# Minibinder design against a Streptomyces HAD family hydrolase

Target sequence: VRTPAAPVARPPAELLADAETVLFGFDGPLTRLFTAPSARAAALDLLSLVAEHRDPEDALAGRPPGDPDVAGRELFAHPLDVLRTFARDRLGPLLRDRLDELELRAVPDAPTTHHSVVLVRTLHAAGRRVGVVTDVCEQAVRRSLEAYRLPLAGVHGRDDDLRRLMPDPHCLLRALRPLGTPAATGVLIGSTLAELAAAKTVGLRFIGLARNPTAEQALIEAGCDATVSSLTPVLEAARSL

Starting binder: KISKKEALKKMDEAYDEMDKKLEEGSPDKKELKKEYKEYKKMIKEGGNPTKILFIFRIFVKVIAARQ

Folding the sequences together gives this model.
Amino acid sequence: VRTPAAPVARPPAELLADAETVLFGFDGPLTRLFTAPSARAAALDLLSLVAEHRDPEDALAGRPPGDPDVAGRELFAHPLDVLRTFARDRLGPLLRDRLDELELRAVPDAPTTHHSVVLVRTLHAAGRRVGVVTDVCEQAVRRSLEAYRLPLAGVHGRDDDLRRLMPDPHCLLRALRPLGTPAATGVLIGSTLAELAAAKTVGLRFIGLARNPTAEQALIEAGCDATVSSLTPVLEAARSL
Amino acid sequence: KISKKEALKKMDEAYDEMDKKLEEGSPDKKELKKEYKEYKKMIKEGGNPTKILFIFRIFVKVIAARQ
């Protein structure tokens, strides 16, 4: 019987063995900025802001939220779903500023993901360039990670242009360019369909952190190279470098 | 602004209209029902009826666009 708690499309060691660059998503792989309930609450906070400025008949202007392949099946489960929906709307900057505020407020109570700090240090000690790439505002990322003094080659937060939110590949390209390494020798450790889609577009390998079987199945169906239920097997792989 | 009673009525109408258009057993039908129950509960527990109805109507429009 296959071991259901040990996700294995490909082992992380195979993906990391010749990886010159390892990029981390922030919310999920490095910290738990939002839980499922708090992500939902943040999404509803943003929609309430839309309600203050829009008539419901005009709110979407024929623009549905993202494809389930990148946004997941639950509607507006995450505040990024709202930002993507209104990315071209004149309210976009207002919604972005509100989300920045919510993200910054979440930082003091957001624990790091188990093994994340030691994993970053282990990869760095093995000669790999390690960076962060995320659709979370950069100030929140830096504030969250400040105390750990991680040896990061770069930190790249949400783009000012909301049309560049993942699955748009722009943020990954921006993160890779200063490093000068081909995307094919890089790995993104992430957790979302949007990250996976962006990684596929640029040719990054992808290790998906999936905290439950539904999330794991979604990543597998979307063609994820490897899924893990925790960073433990990734750290084990890193220690073998 | 609308009353709690009027918001619940409009929400029931929007739900019923969309639900009958959705295929039995589909993921969107299940999701619509889940959100309908959640938002009705929010109104009954004292949430702002105008804002909650607005948000539910957005969900209905999203589901309609996915058809």

All structures here, and every gain, loss or tie, are computed rather than measured.

## Binder helix 3 and its neighbors

The predicted verdict on the opening mutation, K61->S, is unchanged binding. In binder helix 3, K61 hydrogen-bonds to the backbone of target P56 and E57 and lies against E57 and L60. Serine keeps only the L60 contact, so the others seem to add little. The starting design remains the running best.

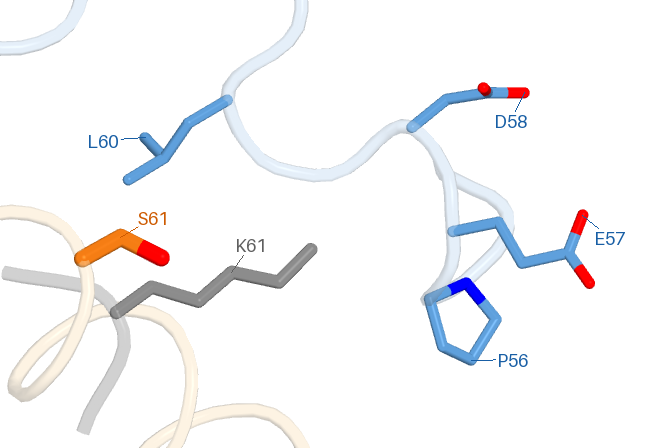
K61->S near target P56, E57 and L60, with the old side chain gray, the new one orange and target residues blue. The close-ups each come from a single predicted structure, whose polar contacts are dashed; a bond that most other predictions lack is treated as absent in the text.

The model suggests that K34->A, F54->Y, I55->V and R57->N together leave affinity lower than before. Originally, binder K34 in helix 2 forms a salt bridge with target E74. In helix 3, F54 covers the target stretch from V50 to A59, I55 meets target L44 and L47, and R57 rests on target P56. The variant cannot be placed reliably, so its contacts are unknown and no single mutation can be blamed. All are dropped.

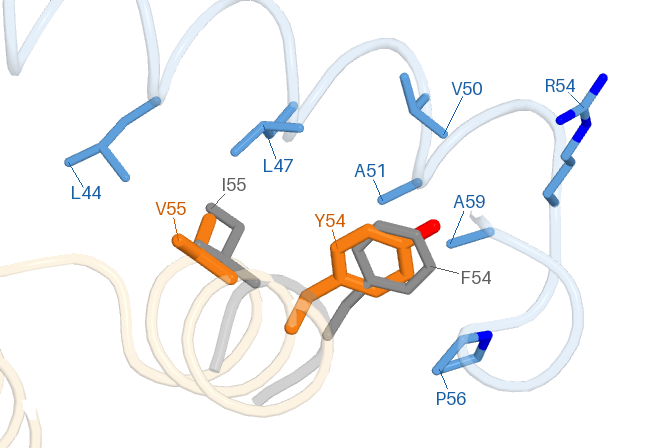
F54->Y and I55->V beside target L44, L47, V50, A51 and P56.

Should R57->A be adopted, the target is expected to be held about equally tightly. Alanine gives up the arginine's contact with target P56, while binder I58 picks up target L47. The long side chain appears dispensable, but the running best stays as it is.

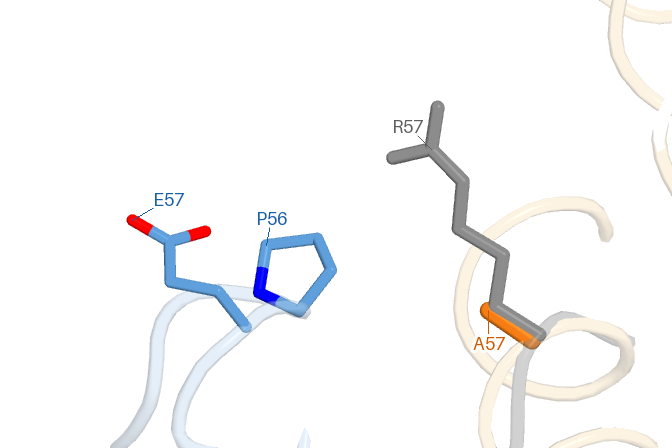
R57->A next to target P56 and E57.

When R66->Q is modeled, the complex is destabilized. Binder R66, at the end of helix 3, leans on target P68, whereas the glutamine variant has no trustworthy placement. Length or positive charge may matter, though that contact alone does not explain the loss. R66 stays.

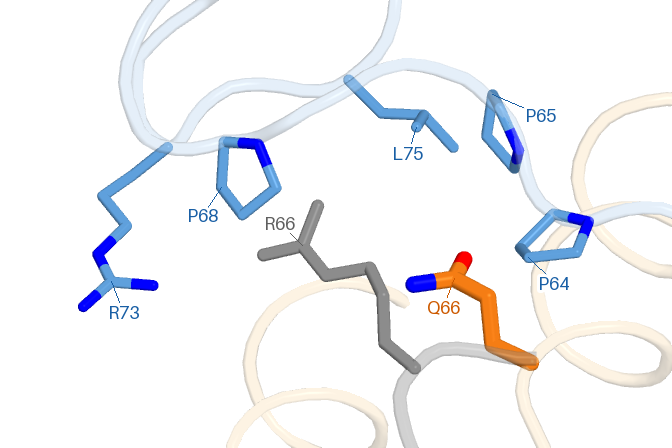
R66->Q near target P65, P68 and R73.

## Around target E74, L75 and F76

For E31->L, the computed verdict is improved binding. In binder helix 2, E31 hydrogen-bonds to the backbone of target L75 but sits close to the like-charged target E74. Leucine trades that bond for nonpolar contact with L75. Relief of the repulsion and a better hydrophobic match probably outweigh the lost bond, and this becomes the running best.

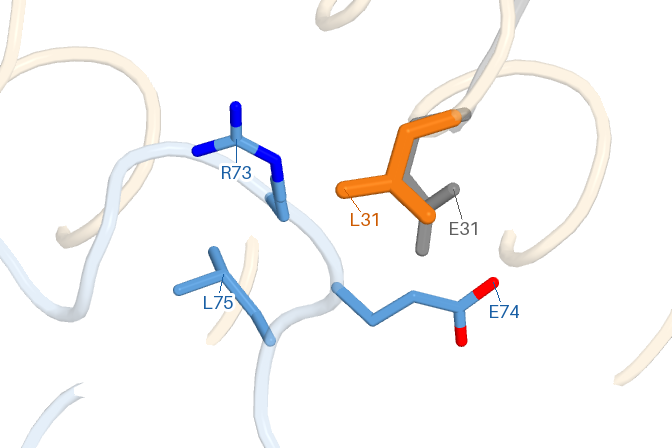
E31->L beside target R73, E74 and L75.

The model suggests that I58->L raises affinity. In the running best, binder I58 in helix 3 reaches only target F76, while leucine reaches L60, F76 and F86. Branching farther from the backbone seems to fit this hydrophobic cluster better. Binder A65 and R66 also gain hydrogen bonds to the target backbone. L58 is carried forward.

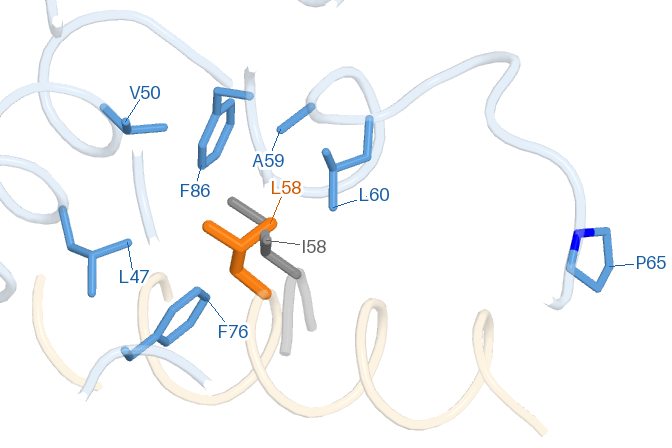
I58->L among target L60, F76 and F86.

With R57->N, the target should be held about as tightly as before, by prediction. Binder R57 now only grazes target P56, and asparagine makes no lasting contact. As with alanine, the position seems tolerant, and the running best is unchanged.

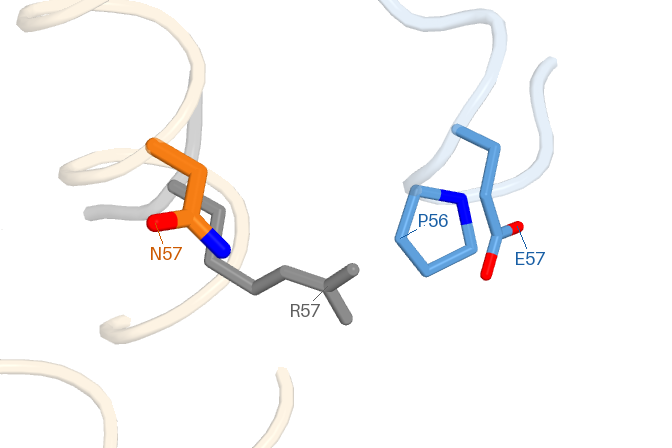
R57->N near target P56 and E57.

When E35->H, R57->N and V62->M are modeled together, the complex is essentially unaffected. In binder helix 2, histidine replaces a salt bridge to target R40 with hydrogen bonds to R40 and E74. N57 settles against target P56. In helix 3, V62 touches target V70 and L75, while the longer methionine spans L60, L75 and F76. Binder L58 loses target F86 and F59 loses target F76, so gains and losses may cancel. The set is not kept.

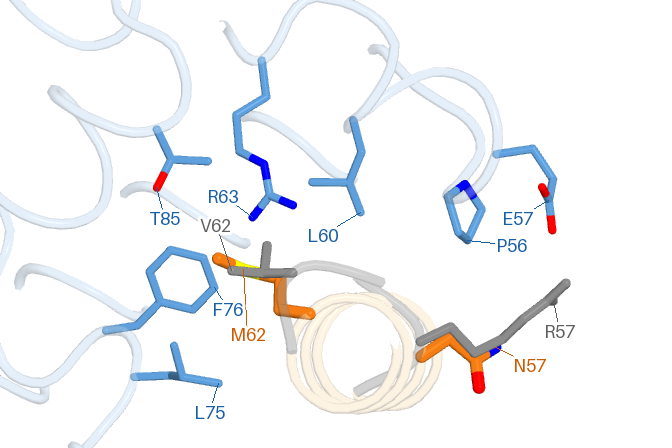
V62->M and R57->N with target P56, L60, L75 and F76.

The next round combines Y39->F, R57->N and V62->M, and the predicted verdict is improved binding. Binder Y39 in helix 2 only brushes target R40, L44 and F76, whereas phenylalanine sits against L44, a suitable partner for a nonpolar ring. M62 spreads over target L60, P64, L75 and F76, and N57 stays clear of the target. The contrast with the previous round hints that F39 helps, but position 35 differs too, so the credit is uncertain. All three mutations enter the running best.

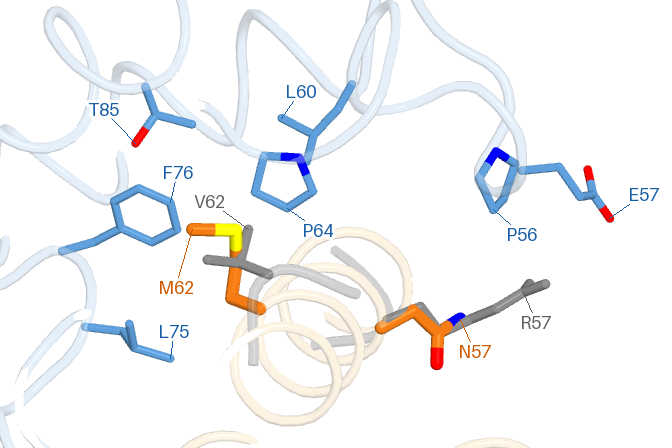
V62->M and R57->N with target P56, L60, P64, L75 and F76.

## The two ends of helix 3

The model suggests that F54->W leaves affinity about where it was. Like binder F54, tryptophan covers target V50, A51, R54, D55, P56 and A59, and it adds a hydrogen bond to the R54 backbone. Elsewhere, binder R66 loses its salt bridge to target D69 and L58 loses target F76, which may offset that bond. F54 stays.

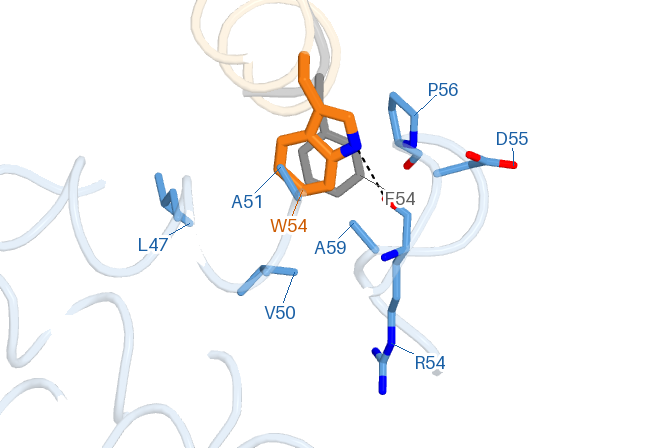
F54->W over target V50, A51, R54, P56 and A59.

Should K34->D, F39->L and R66->L be adopted, the target is predicted to be held far more weakly. Binder K34 has only a marginal contact with target E74, and aspartate, which shares E74's charge, has none. L39 loses the ring's contact with target L44 and merely skims R40. L66 lies against target R73 and L75 but cannot replace arginine's salt bridge to D69 or its hydrogen bond to the R73 backbone. Any of these could contribute, and all are discarded.

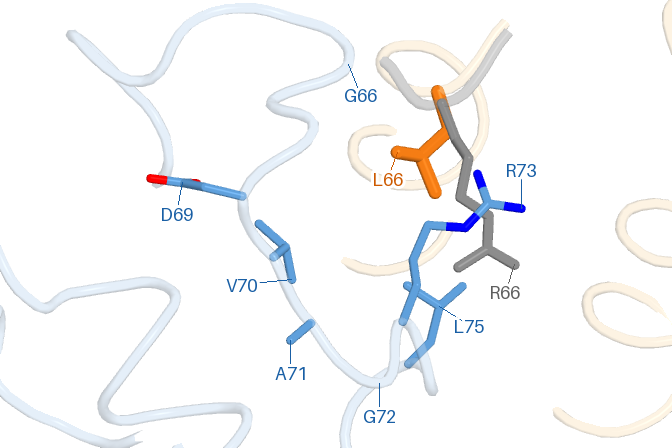
R66->L near target D69, R73 and L75.

When D28->T, L31->T and R66->Y are modeled, the complex is strongly destabilized. In binder helix 2, D28 touches target A71 and hydrogen-bonds to the G72 backbone, while L31 lies against target G72 and E74. Both threonines make only faint contact. Y66 leaves target D69 and bonds to the backbone of P64 and P65 instead. The likely cause is a loosened grip on the target loop from D69 to L75, though no mutation is isolated. The running best stands.

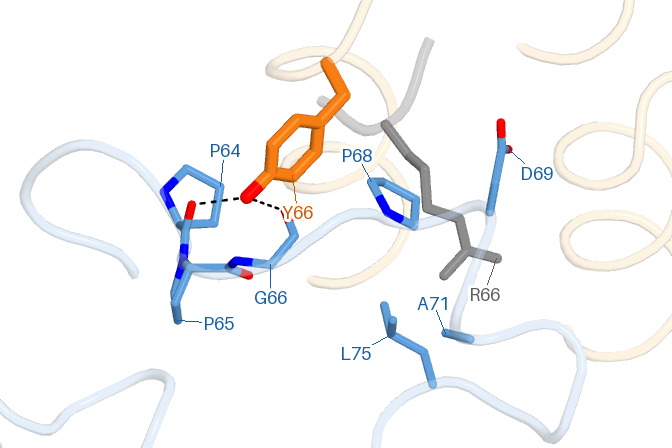
R66->Y with target P64, P65, P68 and D69.

## The target helix from R40 to E52 and nearby residues

For I2->Y, E35->H, F54->Y and F59->Y together, the computed verdict is improved binding. In the binder's N-terminal loop, I2 does not engage the target, but tyrosine reaches P56 and hydrogen-bonds to E57. Binder E35 pairs with target R40 at the price of sitting near the acidic E74, whereas histidine hydrogen-bonds to both. Y54 keeps most of phenylalanine's footprint, losing target D55. In helix 3, F59 touches target R40, L75 and F76, and tyrosine retains the hydrophobic pair while hydrogen-bonding to R40 and the L75 backbone. The added polar bonds plausibly help, but their shares are unknown. All four are carried forward.

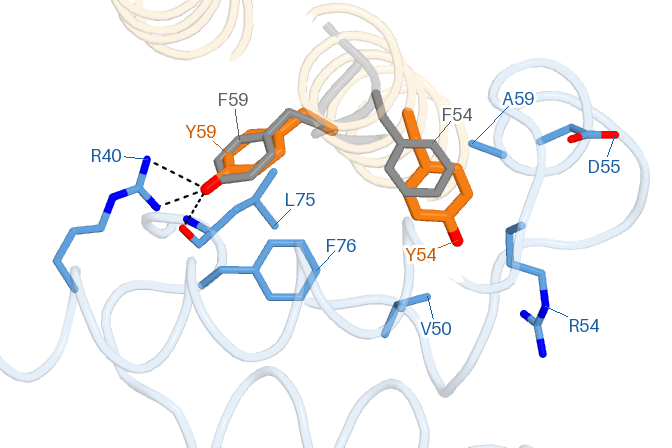
F54->Y and F59->Y with target R40, V50, R54, L75 and F76.

The model suggests that K51->P lowers affinity. Early in helix 3, binder K51 lies along target A51 and E52 and forms a salt bridge with E52. Proline keeps just a trace of the A51 contact. The lost charge pair is a likely cause, and proline may also disturb the helix. K51 stays.

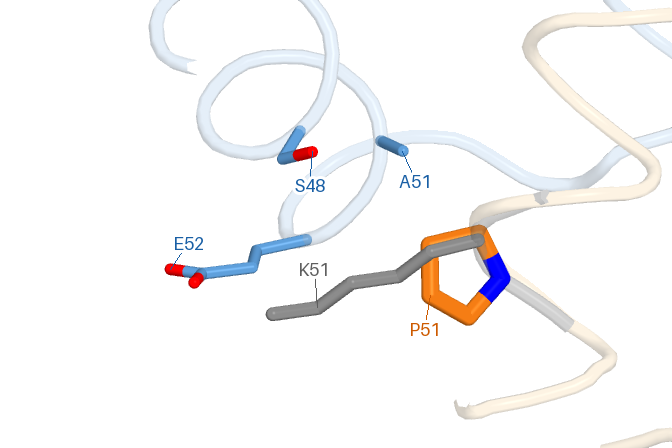
K51->P beside target S48, A51 and E52.

Should L31->E, Y54->F and Y59->F be adopted, the target is expected to be held more weakly. Binder E31 regains its hydrogen bond to the target L75 backbone but returns an acid to the vicinity of E74. F54 recovers target D55. F59 gains target L47 but loses the hydroxyl's bonds to R40 and L75, and binder Y2 lets go of target P56 and E57. The result agrees with the earlier preference for L31, without showing what each tyrosine is worth. These reversions are dropped.

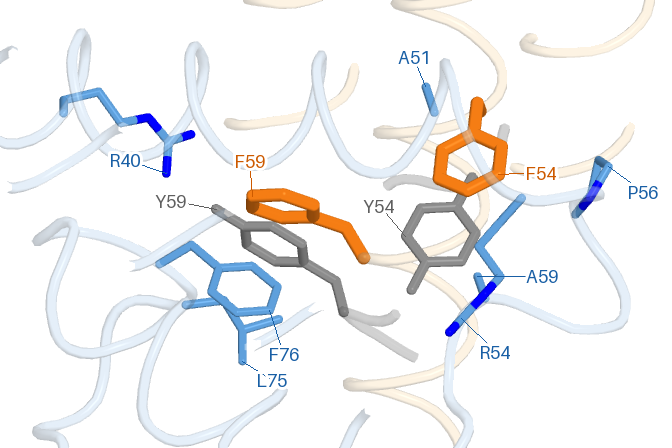
Y54->F and Y59->F with target R40, A51, P56, L75 and F76.

## The whole interface

The best design overall carries I2->Y, E31->L, E35->H, Y39->F, F54->Y, R57->N, I58->L, F59->Y and V62->M. Its predicted binding is far better than that of the start, and its interface is modeled with confidence.

Final binder: KYSKKEALKKMDEAYDEMDKKLEEGSPDKKLLKKHYKEFKKMIKEGGNPTKILYIFNLYVKMIAARQ

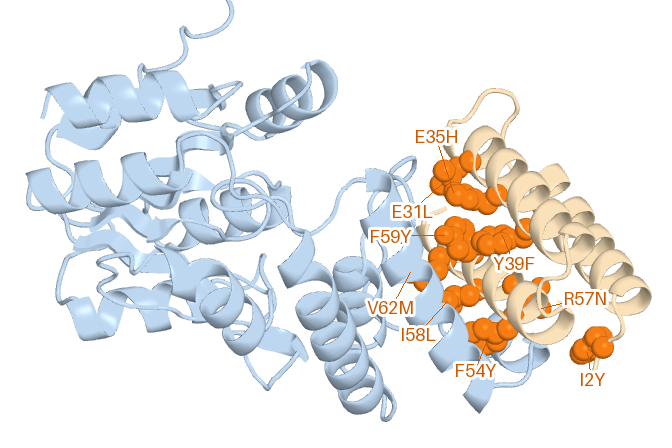
The whole final complex, with the target pale blue, the binder pale orange and side chains that differ from the start as orange spheres.

The predictions favor a hydrophobic center built on target L75, F76 and F86. Binder L31 and L58 have the clearest support, since each helps on its own. M62, Y59 and F39 (against target L44) extend that surface, though each arrives with other mutations. Binder position 54 suits an aromatic ring over target V50 to A59.

Around this center, the predictions favor matched polar groups: binder K51 for target E52, R66 for target D69 and the nearby backbone, and, less certainly, hydrogen-bonding H35 and Y59 for target R40. Binder position 57 tolerates small or polar residues, and 61 accepts serine in the starting design. The choices to avoid are an acid at binder position 31 beside target E74, proline at 51, and replacing R66, since every variant lacking that arginine is predicted to bind more weakly.